# Reshaping an antibody against a ParB/Sulfiredoxin domain protein

The starting design was an antibody Fv, made of VH and VL chains, that sat against a bacterial ParB/Sulfiredoxin domain-containing protein through its VH loops. All structures and effects described here were predicted, and none was measured.

Target sequence: MPVIDLAWHLDLPFWANGGKPFKVRPSAVAADRSRYPAQWERTMAADLRFALHARTRSTGQVVILDGIHRLLKASILGWPTVNVRLLTEADLDDIAIAAPR

Starting design: VH: QVQLVQSGAEVKKPGSSVKVSCKASGGNSLLDAFSWVRQAPGQGLEWMGWIIQLYDIANYAQKFQGRVIITADESSNTAYMELNSLKSEDTAVYYCAKGSLRRISDDGGLSVSRLDIWGQGTMVTVSS VL: DIVLTQTPLSLPVSLGDQASISCRSSQSLLDSDGNTYFHWYLQKPGQSPKLLIYKVSNRASGVPDRFSGSGSGTDFTLKISRVEAEDLGVYFCSQVNSDALVTFGAGTKLELK

Computed backbone of the complex, before any changes:
Amino acid sequence: MPVIDLAWHLDLPFWANGGKPFKVRPSAVAADRSRYPAQWERTMAADLRFALHARTRSTGQVVILDGIHRLLKASILGWPTVNVRLLTEADLDDIAIAAPR
Amino acid sequence: QVQLVQSGAEVKKPGSSVKVSCKASGGNSLLDAFSWVRQAPGQGLEWMGWIIQLYDIANYAQKFQGRVIITADESSNTAYMELNSLKSEDTAVYYCAKGSLRRISDDGGLSVSRLDIWGQGTMVTVSS
Amino acid sequence: DIVLTQTPLSLPVSLGDQASISCRSSQSLLDSDGNTYFHWYLQKPGQSPKLLIYKVSNRASGVPDRFSGSGSGTDFTLKISRVEAEDLGVYFCSQVNSDALVTFGAGTKLELK
């Protein structure tokens, strides 16, 4: 799947800053690695052999459920595509997001 | 600065459906969850369900499973709650609320935590 | 299903009194991540509910320090050191379980005697 079609995730503030959740965008880590060394190290340690897990929203847009560090690494390295696995409802139980029960 | 503004009061007949809207302003809604909570006259609070807007995944209270549909429209920053097969006991004020998320892990999924900000409420009256 | 039992259901007070509201859970609310997703909401007359205390003891923004929450496991308490007129209303306890399912207590009405 083209990285450019997923890159919008990198501008969402997924990561914590100073123990406060949802403050740091992955793109900010790429722009200033010295400010975010722990997130940079985790990004560079990500293993791009493993597919990102995603689903298709009702609009048809693909959203990443797991693998934001892998996506950021692929973007930093200039990869044109990443491997993506679309999950079923049964598969969602394996990712520890809000259960549909 | 975040505010939730709900659609106006509705009067419905038994067996019909109602769809209530909840527009958020002043914040990033993709990393929030919208919840719907109702309150019958003189009664307590009853949770109906959540939607995690980023994932487009809804979760419902068992009592409402099969009768309620919760959706969100990212482009308008608006959540919707549709309740079908209305009965007189569905007469209540319906609140939307923005829920805080929690992170399971840095690279893992999101879960819900609490109801931070509430809308003004929408009165739905079901009478013959 | 987790049931929250609030006591008392009605708490008549004079202004300046201390007030204490109890909430008991049918199950431990300690999550596997070490947090307790237990909260207090206040609904003032004619208003929507508002978050008061989150995760047992943390005051929401703008909540005065005369409000304090405590407890663990199954037993939780909200205290008001000196009741003011703006504190009158219905207090609801709430929990969110690991499946993101929410329940509320029946409410405690804090009112002038």
């Amino acid at each position: 799947m083209p990285v450019i079609d997923l890159a919008w995730h990198l501008d969402l503030p997924f990561w914590a800053n100073g123990g406060k959740p949802f403050k740091v965008r992955p793109s900010a880590v790429a722009a200033d690695r010295s400010r975010y060394p722990a997130q940079w190290e985790r990004t560079m340690a990500a293993d791009l052999r493993f597919a990102l897990h995603a689903r298709t929203r009702s609009t048809g847009q693909v959203v990443i459920l797991d693998g934001i560090h892998r996506l950021l690494k692929a973007s930093i390295l200039g990869w044109p595509t990443v491997n993506v696995r679309l999950l079923t409802e049964a598969d969602l139980d394996d990712i520890a997001i809000a259960a549909p029960r | 600065q975040v505010q939730l503004v709900q659609s106006g009061a509705e009067v419905k007949k038994p067996g019909s459906s109602v769809k209530v809207s909840c527009k958020a302003s002043g914040g990033n809604s993709l990393l929030d969850a919208f919840s719907w909570v109702r309150q019958a006259p003189g009664q307590g609070l009853e949770w109906m369900g959540w939607i995690i807007q980023l994932y487009d995944i809804a979760n419902y209270a068992q009592k409402f499973q099969g009768r309620v549909i919760i959706t969100a429209d990212e482009s308008s920053n608006t959540a919707y709650m549709e309740l079908n097969s209305l009965k007189s006991e569905d007469t209540a004020v319906y609140y939307c609320a923005k829920g805080s998320l929690r992170r399971i892990s840095d690279d893992g999924g999101l879960s819900v935590s609490r109801l931070d900000i509430w809308g003004q409420g929408t009165m739905v009256t079901v009478s013959s | 299903d987790i049931v929250l039992t609030q006591t008392p259901l009605s708490l008549p007070v004079s202004l300046g009194d201390q007030a204490s509201i109890s909430c008991r859970s049918s199950q431990s609310l300690l999550d596997s991540d070490g947090n307790t997703y237990f909260h207090w909401y206040l609904q003032k007359p004619g208003q929507s509910p508002k978050l008061l205390i989150y995760k047992v003891s943390n005051r929401a923004s703008g909540v005065p320090d005369r409000f304090s929450g405590s407890g663990s496991g199954t037993d939780f308490t909200l205290k008001i050191s000196r009741v003011e007129a703006e504190d009158l209303g219905v207090y609801f306890c709430s929990q969110v379980n690991s499946d993101a399912l929410v329940t509320f207590g029946a409410g405690t009405k804090l009112e002038l005697k």

Residues are numbered sequentially along each chain, not by an antibody scheme. In VH, CDR-H2 ran along the target strand carrying Arg55 and Arg57, while Leu31 of CDR-H1 rested on target Pro13 and Phe14. CDR-H3 touched target Phe14 and Phe22 and extended two aspartates toward target Arg42 and His69.

## Round 1: VL L101W

VL L101W was predicted to be neutral and was not kept. Neither leucine nor the larger tryptophan made lasting contact with the target from this CDR-L3 position.

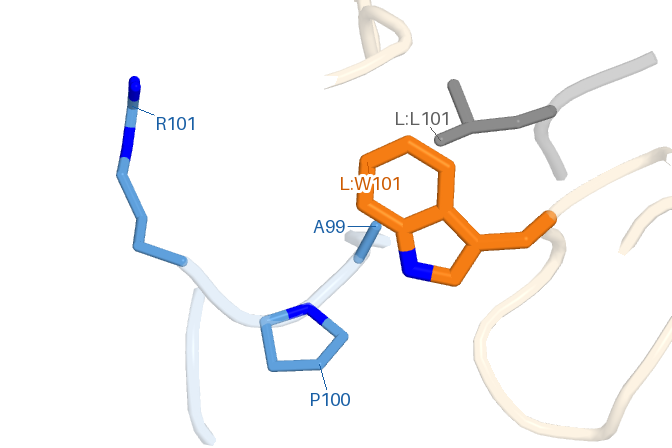
VL L101W near target Ala99, Pro100 and Arg101, with the old side chain gray, the new one orange and target residues blue. The close-ups each come from a single predicted structure, whose polar contacts are dashed; some don't hold up in repeat predictions, and the text doesn't count them.

## Round 2: VH Y55L + D56Y

With VH Y55L + D56Y, predicted binding was far weaker. In CDR-H2, Tyr55 had packed against target Val63, Leu65 and Ile97, while Asp56 lay against target Arg57 and hydrogen-bonded to Ser58. The variant could not be placed reliably. Losing either the broad aromatic ring or the small acid beside an arginine could have been responsible.

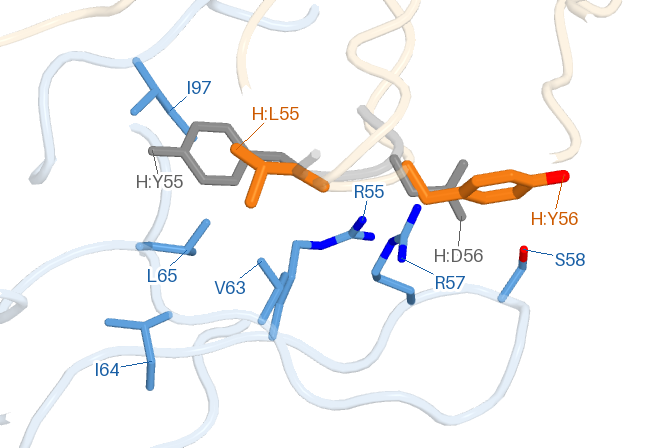
VH Y55L + D56Y overlaid on the earlier pose, near target Arg55, Arg57, Ser58 and Leu65.

## Round 3: VL A100S

VL A100S left predicted binding essentially unchanged and was dropped. This CDR-L3 alanine had only grazed target Ala98, and serine's added hydroxyl found no steady partner on the target.

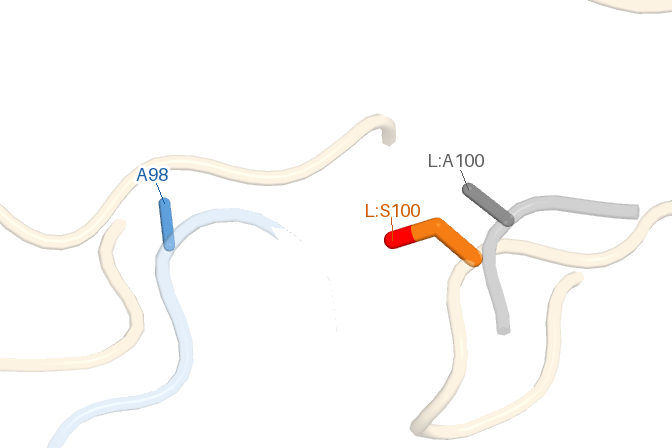
VL A100S beside target Ala98.

## Round 4: VH L31Y

Computed binding went down sharply with VH L31Y. The CDR-H1 leucine had offered a compact, nonpolar surface to target Pro13 and Phe14. With tyrosine, no convincing binding mode emerged, suggesting that its ring was too bulky or its hydroxyl unwelcome there.

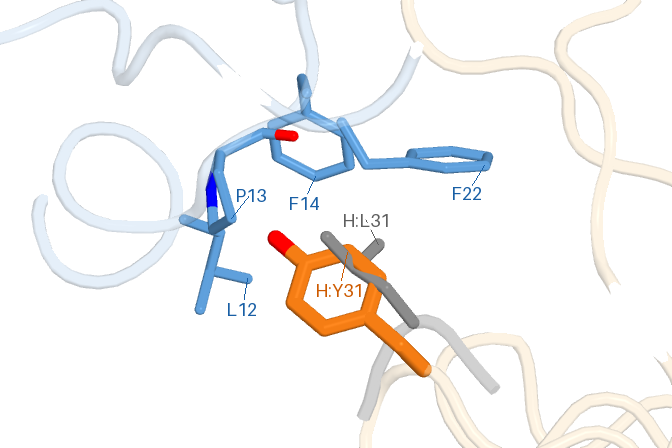
VH L31Y among target Leu12, Pro13, Phe14 and Phe22.

## Round 5: VH L54K

VH L54K was predicted to be strongly deleterious. Leu54 of CDR-H2 had nestled among target Trp8, Leu12, Phe14 and Val63, whereas the lysine variant had no dependable pose. Burying a charge in such a hydrophobic pocket was probably too costly.

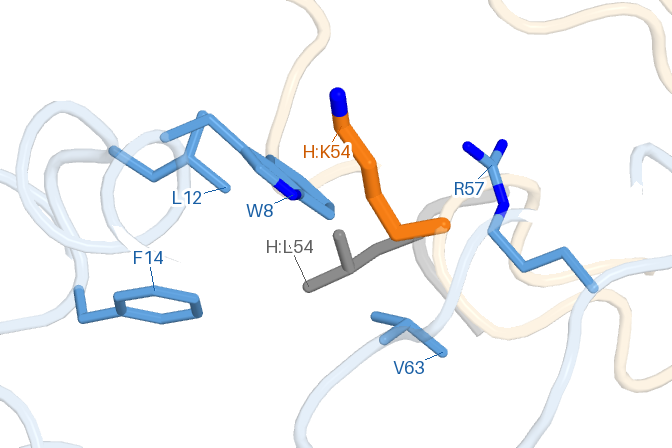
VH L54K overlaid on the earlier pose, with target Trp8, Leu12, Phe14, Arg57 and Val63.

## Round 6: VH L54F

VH L54F reduced predicted binding, though less severely than lysine had. Phenylalanine preserved the hydrophobic character, yet the antibody's placement was again uncertain. The pocket apparently selected for shape too, preferring branched leucine to a larger, flat ring. The starting design remained the best design so far.

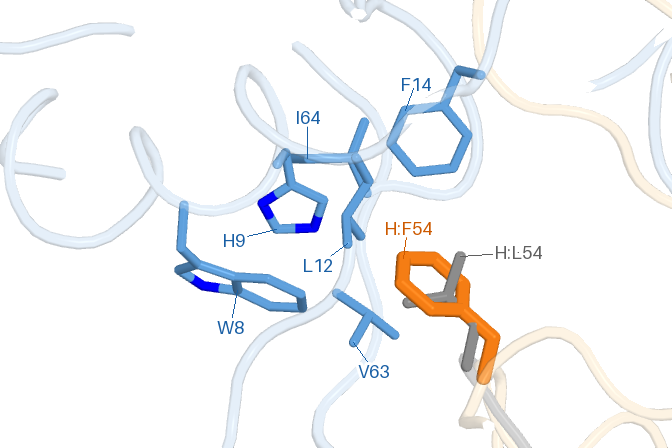
VH L54F among target Trp8, Leu12, Phe14 and Val63.

## Round 7: VH G109Y

VH G109Y improved predicted binding and gave a new best design so far. The CDR-H3 glycine had merely brushed target Leu65 and Ile97. Tyrosine packed against target Leu65, Asp66 and Ile95 and hydrogen-bonded to His53. Filling vacant space with a polar-tipped ring seemingly outweighed a lost contact between VH Leu54 and target Leu12.

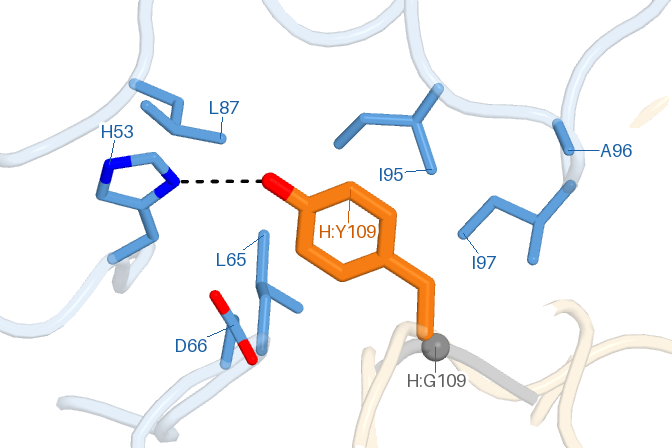
VH G109Y near target His53, Leu65, Asp66, Ile95 and Ile97.

## Round 8: VH I52W + R102Y

The predicted effect of VH I52W + R102Y was strongly negative. Ile52 in CDR-H2 had scarcely reached target Ile97, and Arg102 in CDR-H3 had skimmed target Phe22. With both made aromatic, no trustworthy pose remained. Such light contacts did not explain the loss, though the rings may have distorted the loops.

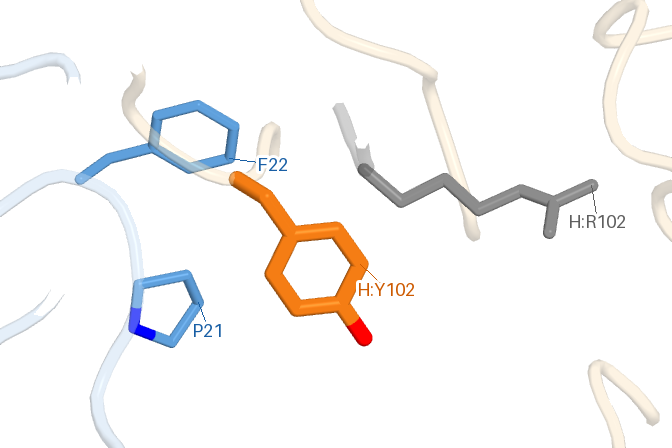
VH R102Y overlaid on the earlier pose, beside target Pro21 and Phe22.

## Round 9: VH Y109D + S111Y

Predicted binding was much weaker after VH Y109D + S111Y, and the complex was no longer well defined. Aspartate replaced the ring that had covered target Leu65 and Ile95, and may have been repelled by target Asp66. VH Ser111 had made no steady contact, but its replacement could also have disturbed CDR-H3.

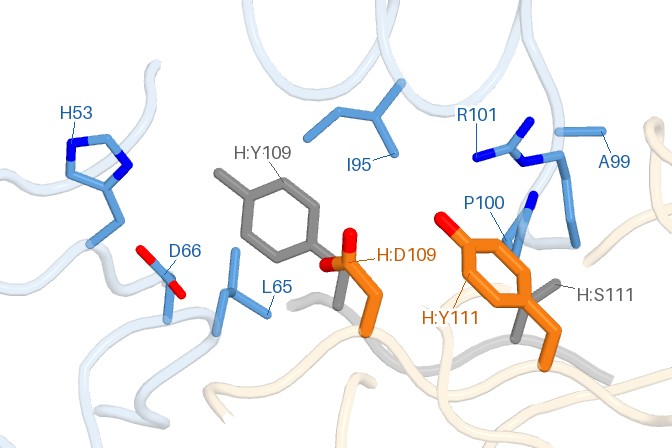
VH Y109D + S111Y with target His53, Leu65, Asp66, Ile95 and Pro100.

## Round 10: VH I104R

VH I104R was predicted to be beneficial and was carried forward. The CDR-H3 isoleucine had lightly touched target Ala96, and arginine made no stable contact, so direct interactions did not explain the gain.

Elsewhere, VH Asp107 gained a salt bridge to target Arg42 and no longer crowded the like-charged target Asp66. VH Leu54 regained target Leu12, and VH Gln65 met target Arg101. The benefit may have been indirect.

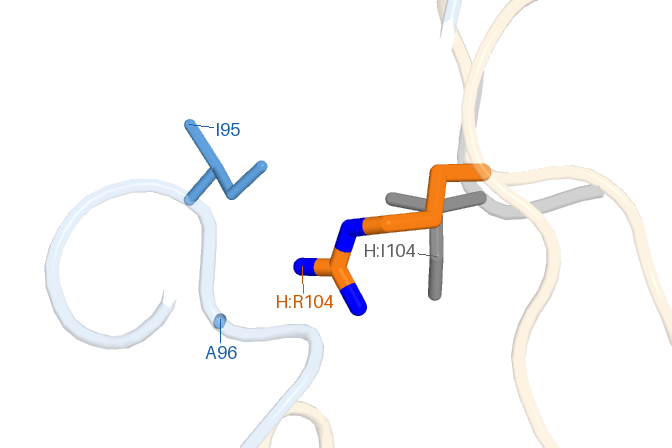
VH I104R near target Ile95 and Ala96.

## Round 11: VL L101W

Tried on the updated design, VL L101W left predicted binding about the same and was set aside. Leucine by now rested on target Ala99, while tryptophan leaned on Pro100, apparently an even trade of nonpolar contacts. VH Asn59 lost its hydrogen bond to target Ala99, and VH Gln65 its packing on target Arg101, without evident net cost.

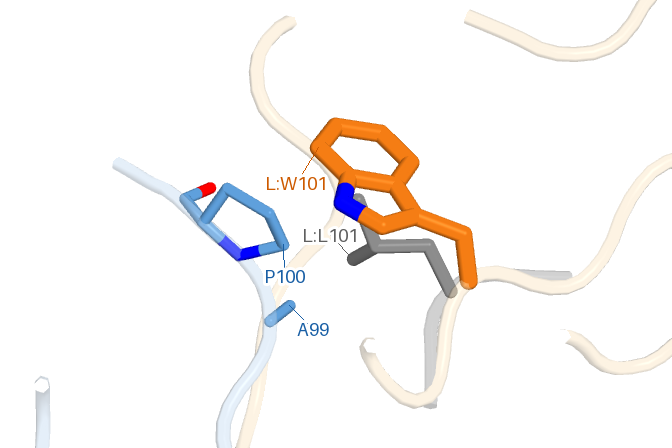
VL L101W beside target Ala99 and Pro100.

## Round 12: VH G108P

With VH G108P, computed binding went down. The CDR-H3 glycine had sat just within reach of target Leu65 and Asp66, whereas proline packed against Phe14 and Phe22. Other contacts shifted too: VH Tyr55 gained target Val63 but lost Ile97 and its hydrogen bond to the Leu65 backbone. Rigid proline probably bent the loop into a poorer overall fit.

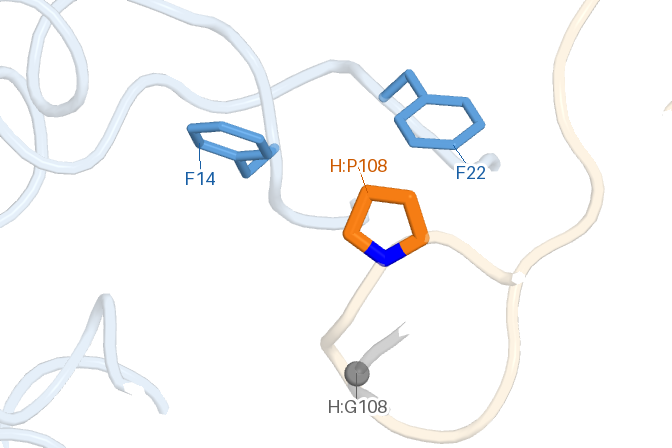
VH G108P near target Phe14 and Phe22, with the old binder overlaid on the new pose.

## Round 13: VH L54D + Y55L

VH L54D + Y55L greatly reduced predicted binding and left no credible pose. Aspartate brought a charge to the position facing target Trp8 and Phe14. Leucine lacked the tyrosine ring that had covered target Leu65 and Ile97, and the hydroxyl that had bonded to Leu65's backbone. Round 5 made the charge a likely culprit, though either swap could have contributed.

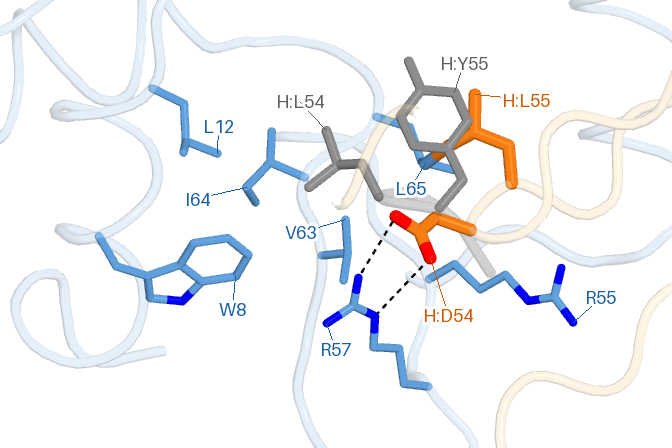
VH L54D + Y55L near target Trp8, Leu12, Val63 and Leu65.

## Round 14: VH R103H + S113A

Predicted binding was stronger with VH R103H + S113A, and both CDR-H3 swaps joined the best design so far. Arg103 had only skirted target Phe14 and Trp15. Histidine hydrogen-bonded to the Phe14 backbone and packed against Phe14 and Phe22, a plausible fit for a compact, polar ring.

VH position 113 had no steady contact before or after. VH Asp107 gained hydrogen bonds to target Gly67, but lost its Arg42 salt bridge and approached Asp66 again. Neither swap was tested alone, so the credit could not be divided.

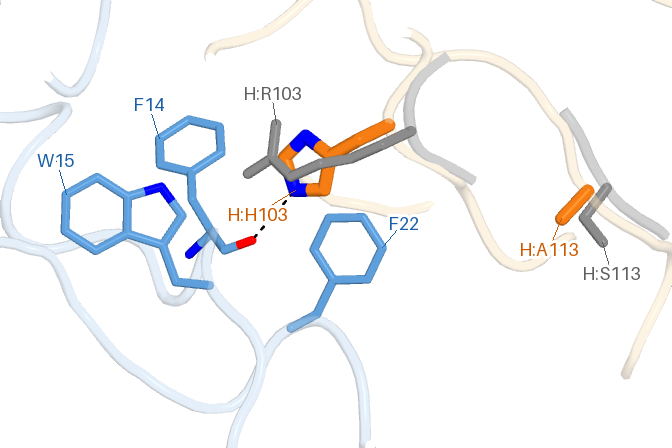
VH R103H + S113A with target Phe14, Trp15 and Phe22.

## Round 15: VH I57L + G108D

VH I57L + G108D had a large negative predicted effect. Ile57 of CDR-H2 had fitted against target Arg55, Leu92, Ile97 and Ala98, and the variant found no clear binding mode. Leucine's different branching may have spoiled that fit, or aspartate may have strained CDR-H3 or repelled target Asp66.

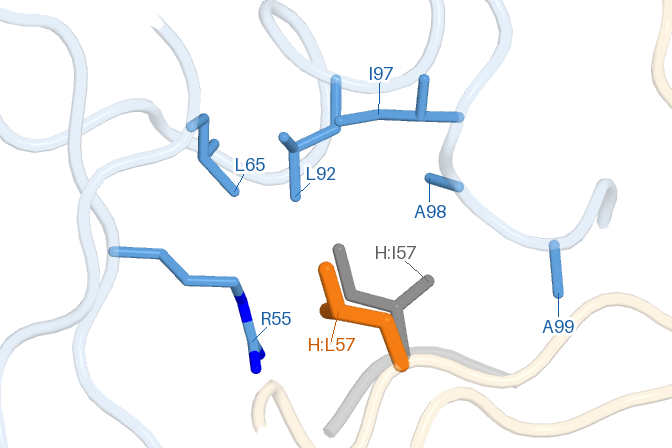
VH I57L overlaid on the earlier pose, among target Arg55, Leu92, Ile97 and Ala98.

## Round 16: VH R114A + VL S98L

Computed binding fell steeply with VH R114A + VL S98L. Neither arginine nor alanine engaged the target steadily from this CDR-H3 position. In CDR-L3, serine had grazed target Ala96, and leucine grazed Pro100. These contacts did not account for the drop, which may have reflected altered loop support within the antibody.

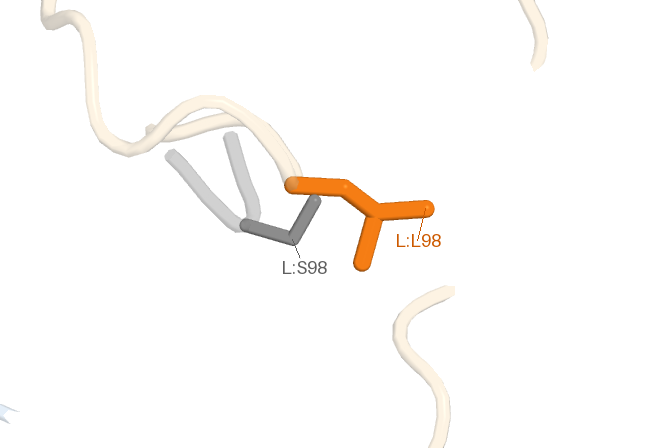
VL S98L with the old binder overlaid on the new pose and no target residue near enough to draw.

## The final design: VH R103H + I104R + G109Y + S113A

The design from round 14 was the best overall, with a confidently modelled interface and far stronger predicted binding than the start.

Final design: VH: QVQLVQSGAEVKKPGSSVKVSCKASGGNSLLDAFSWVRQAPGQGLEWMGWIIQLYDIANYAQKFQGRVIITADESSNTAYMELNSLKSEDTAVYYCAKGSLRHRSDDGYLSVARLDIWGQGTMVTVSS VL: DIVLTQTPLSLPVSLGDQASISCRSSQSLLDSDGNTYFHWYLQKPGQSPKLLIYKVSNRASGVPDRFSGSGSGTDFTLKISRVEAEDLGVYFCSQVNSDALVTFGAGTKLELK

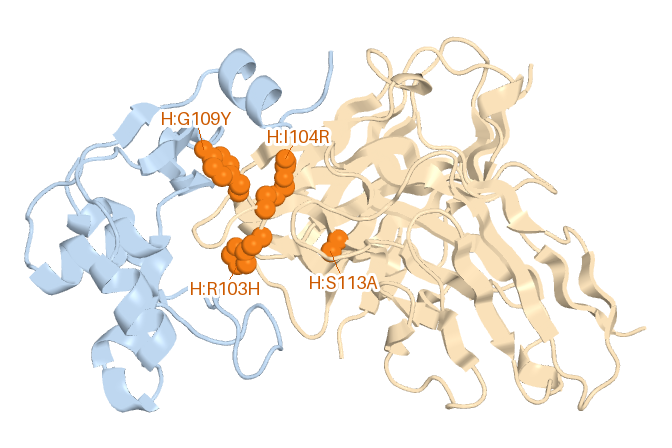
The final complex, with the target pale blue, the binder pale orange and the side chains changed from the start as orange spheres.

## What this target wants from a binder

The predictions favored an interface carried by VH. Leucines suited positions 31 and 54, facing the hydrophobic surface around target Phe14. CDR-H2 formed backbone hydrogen bonds to target Arg55 and Arg57, supported by aromatic Tyr55, acidic Asp56 and branched Ile57, although those three were only changed in paired swaps.

In CDR-H3, the predictions favored tyrosine at 109, against target His53 and Leu65, and flexible glycine at 108. They also favored His103 together with Ala113, and Arg104, which in the final model hydrogen-bonded to the backbone of target Ile95 and Ala96. VH Asp106 and Asp107, never varied, paired with target Arg42 and Arg70.

The swaps to avoid, by these predictions, were a charge or larger ring at VH 54, tyrosine at VH 31, proline at VH 108 and probably acids at VH 108 or 109. Single VL swaps offered no predicted gain, and residues with little target contact were not necessarily safe to replace.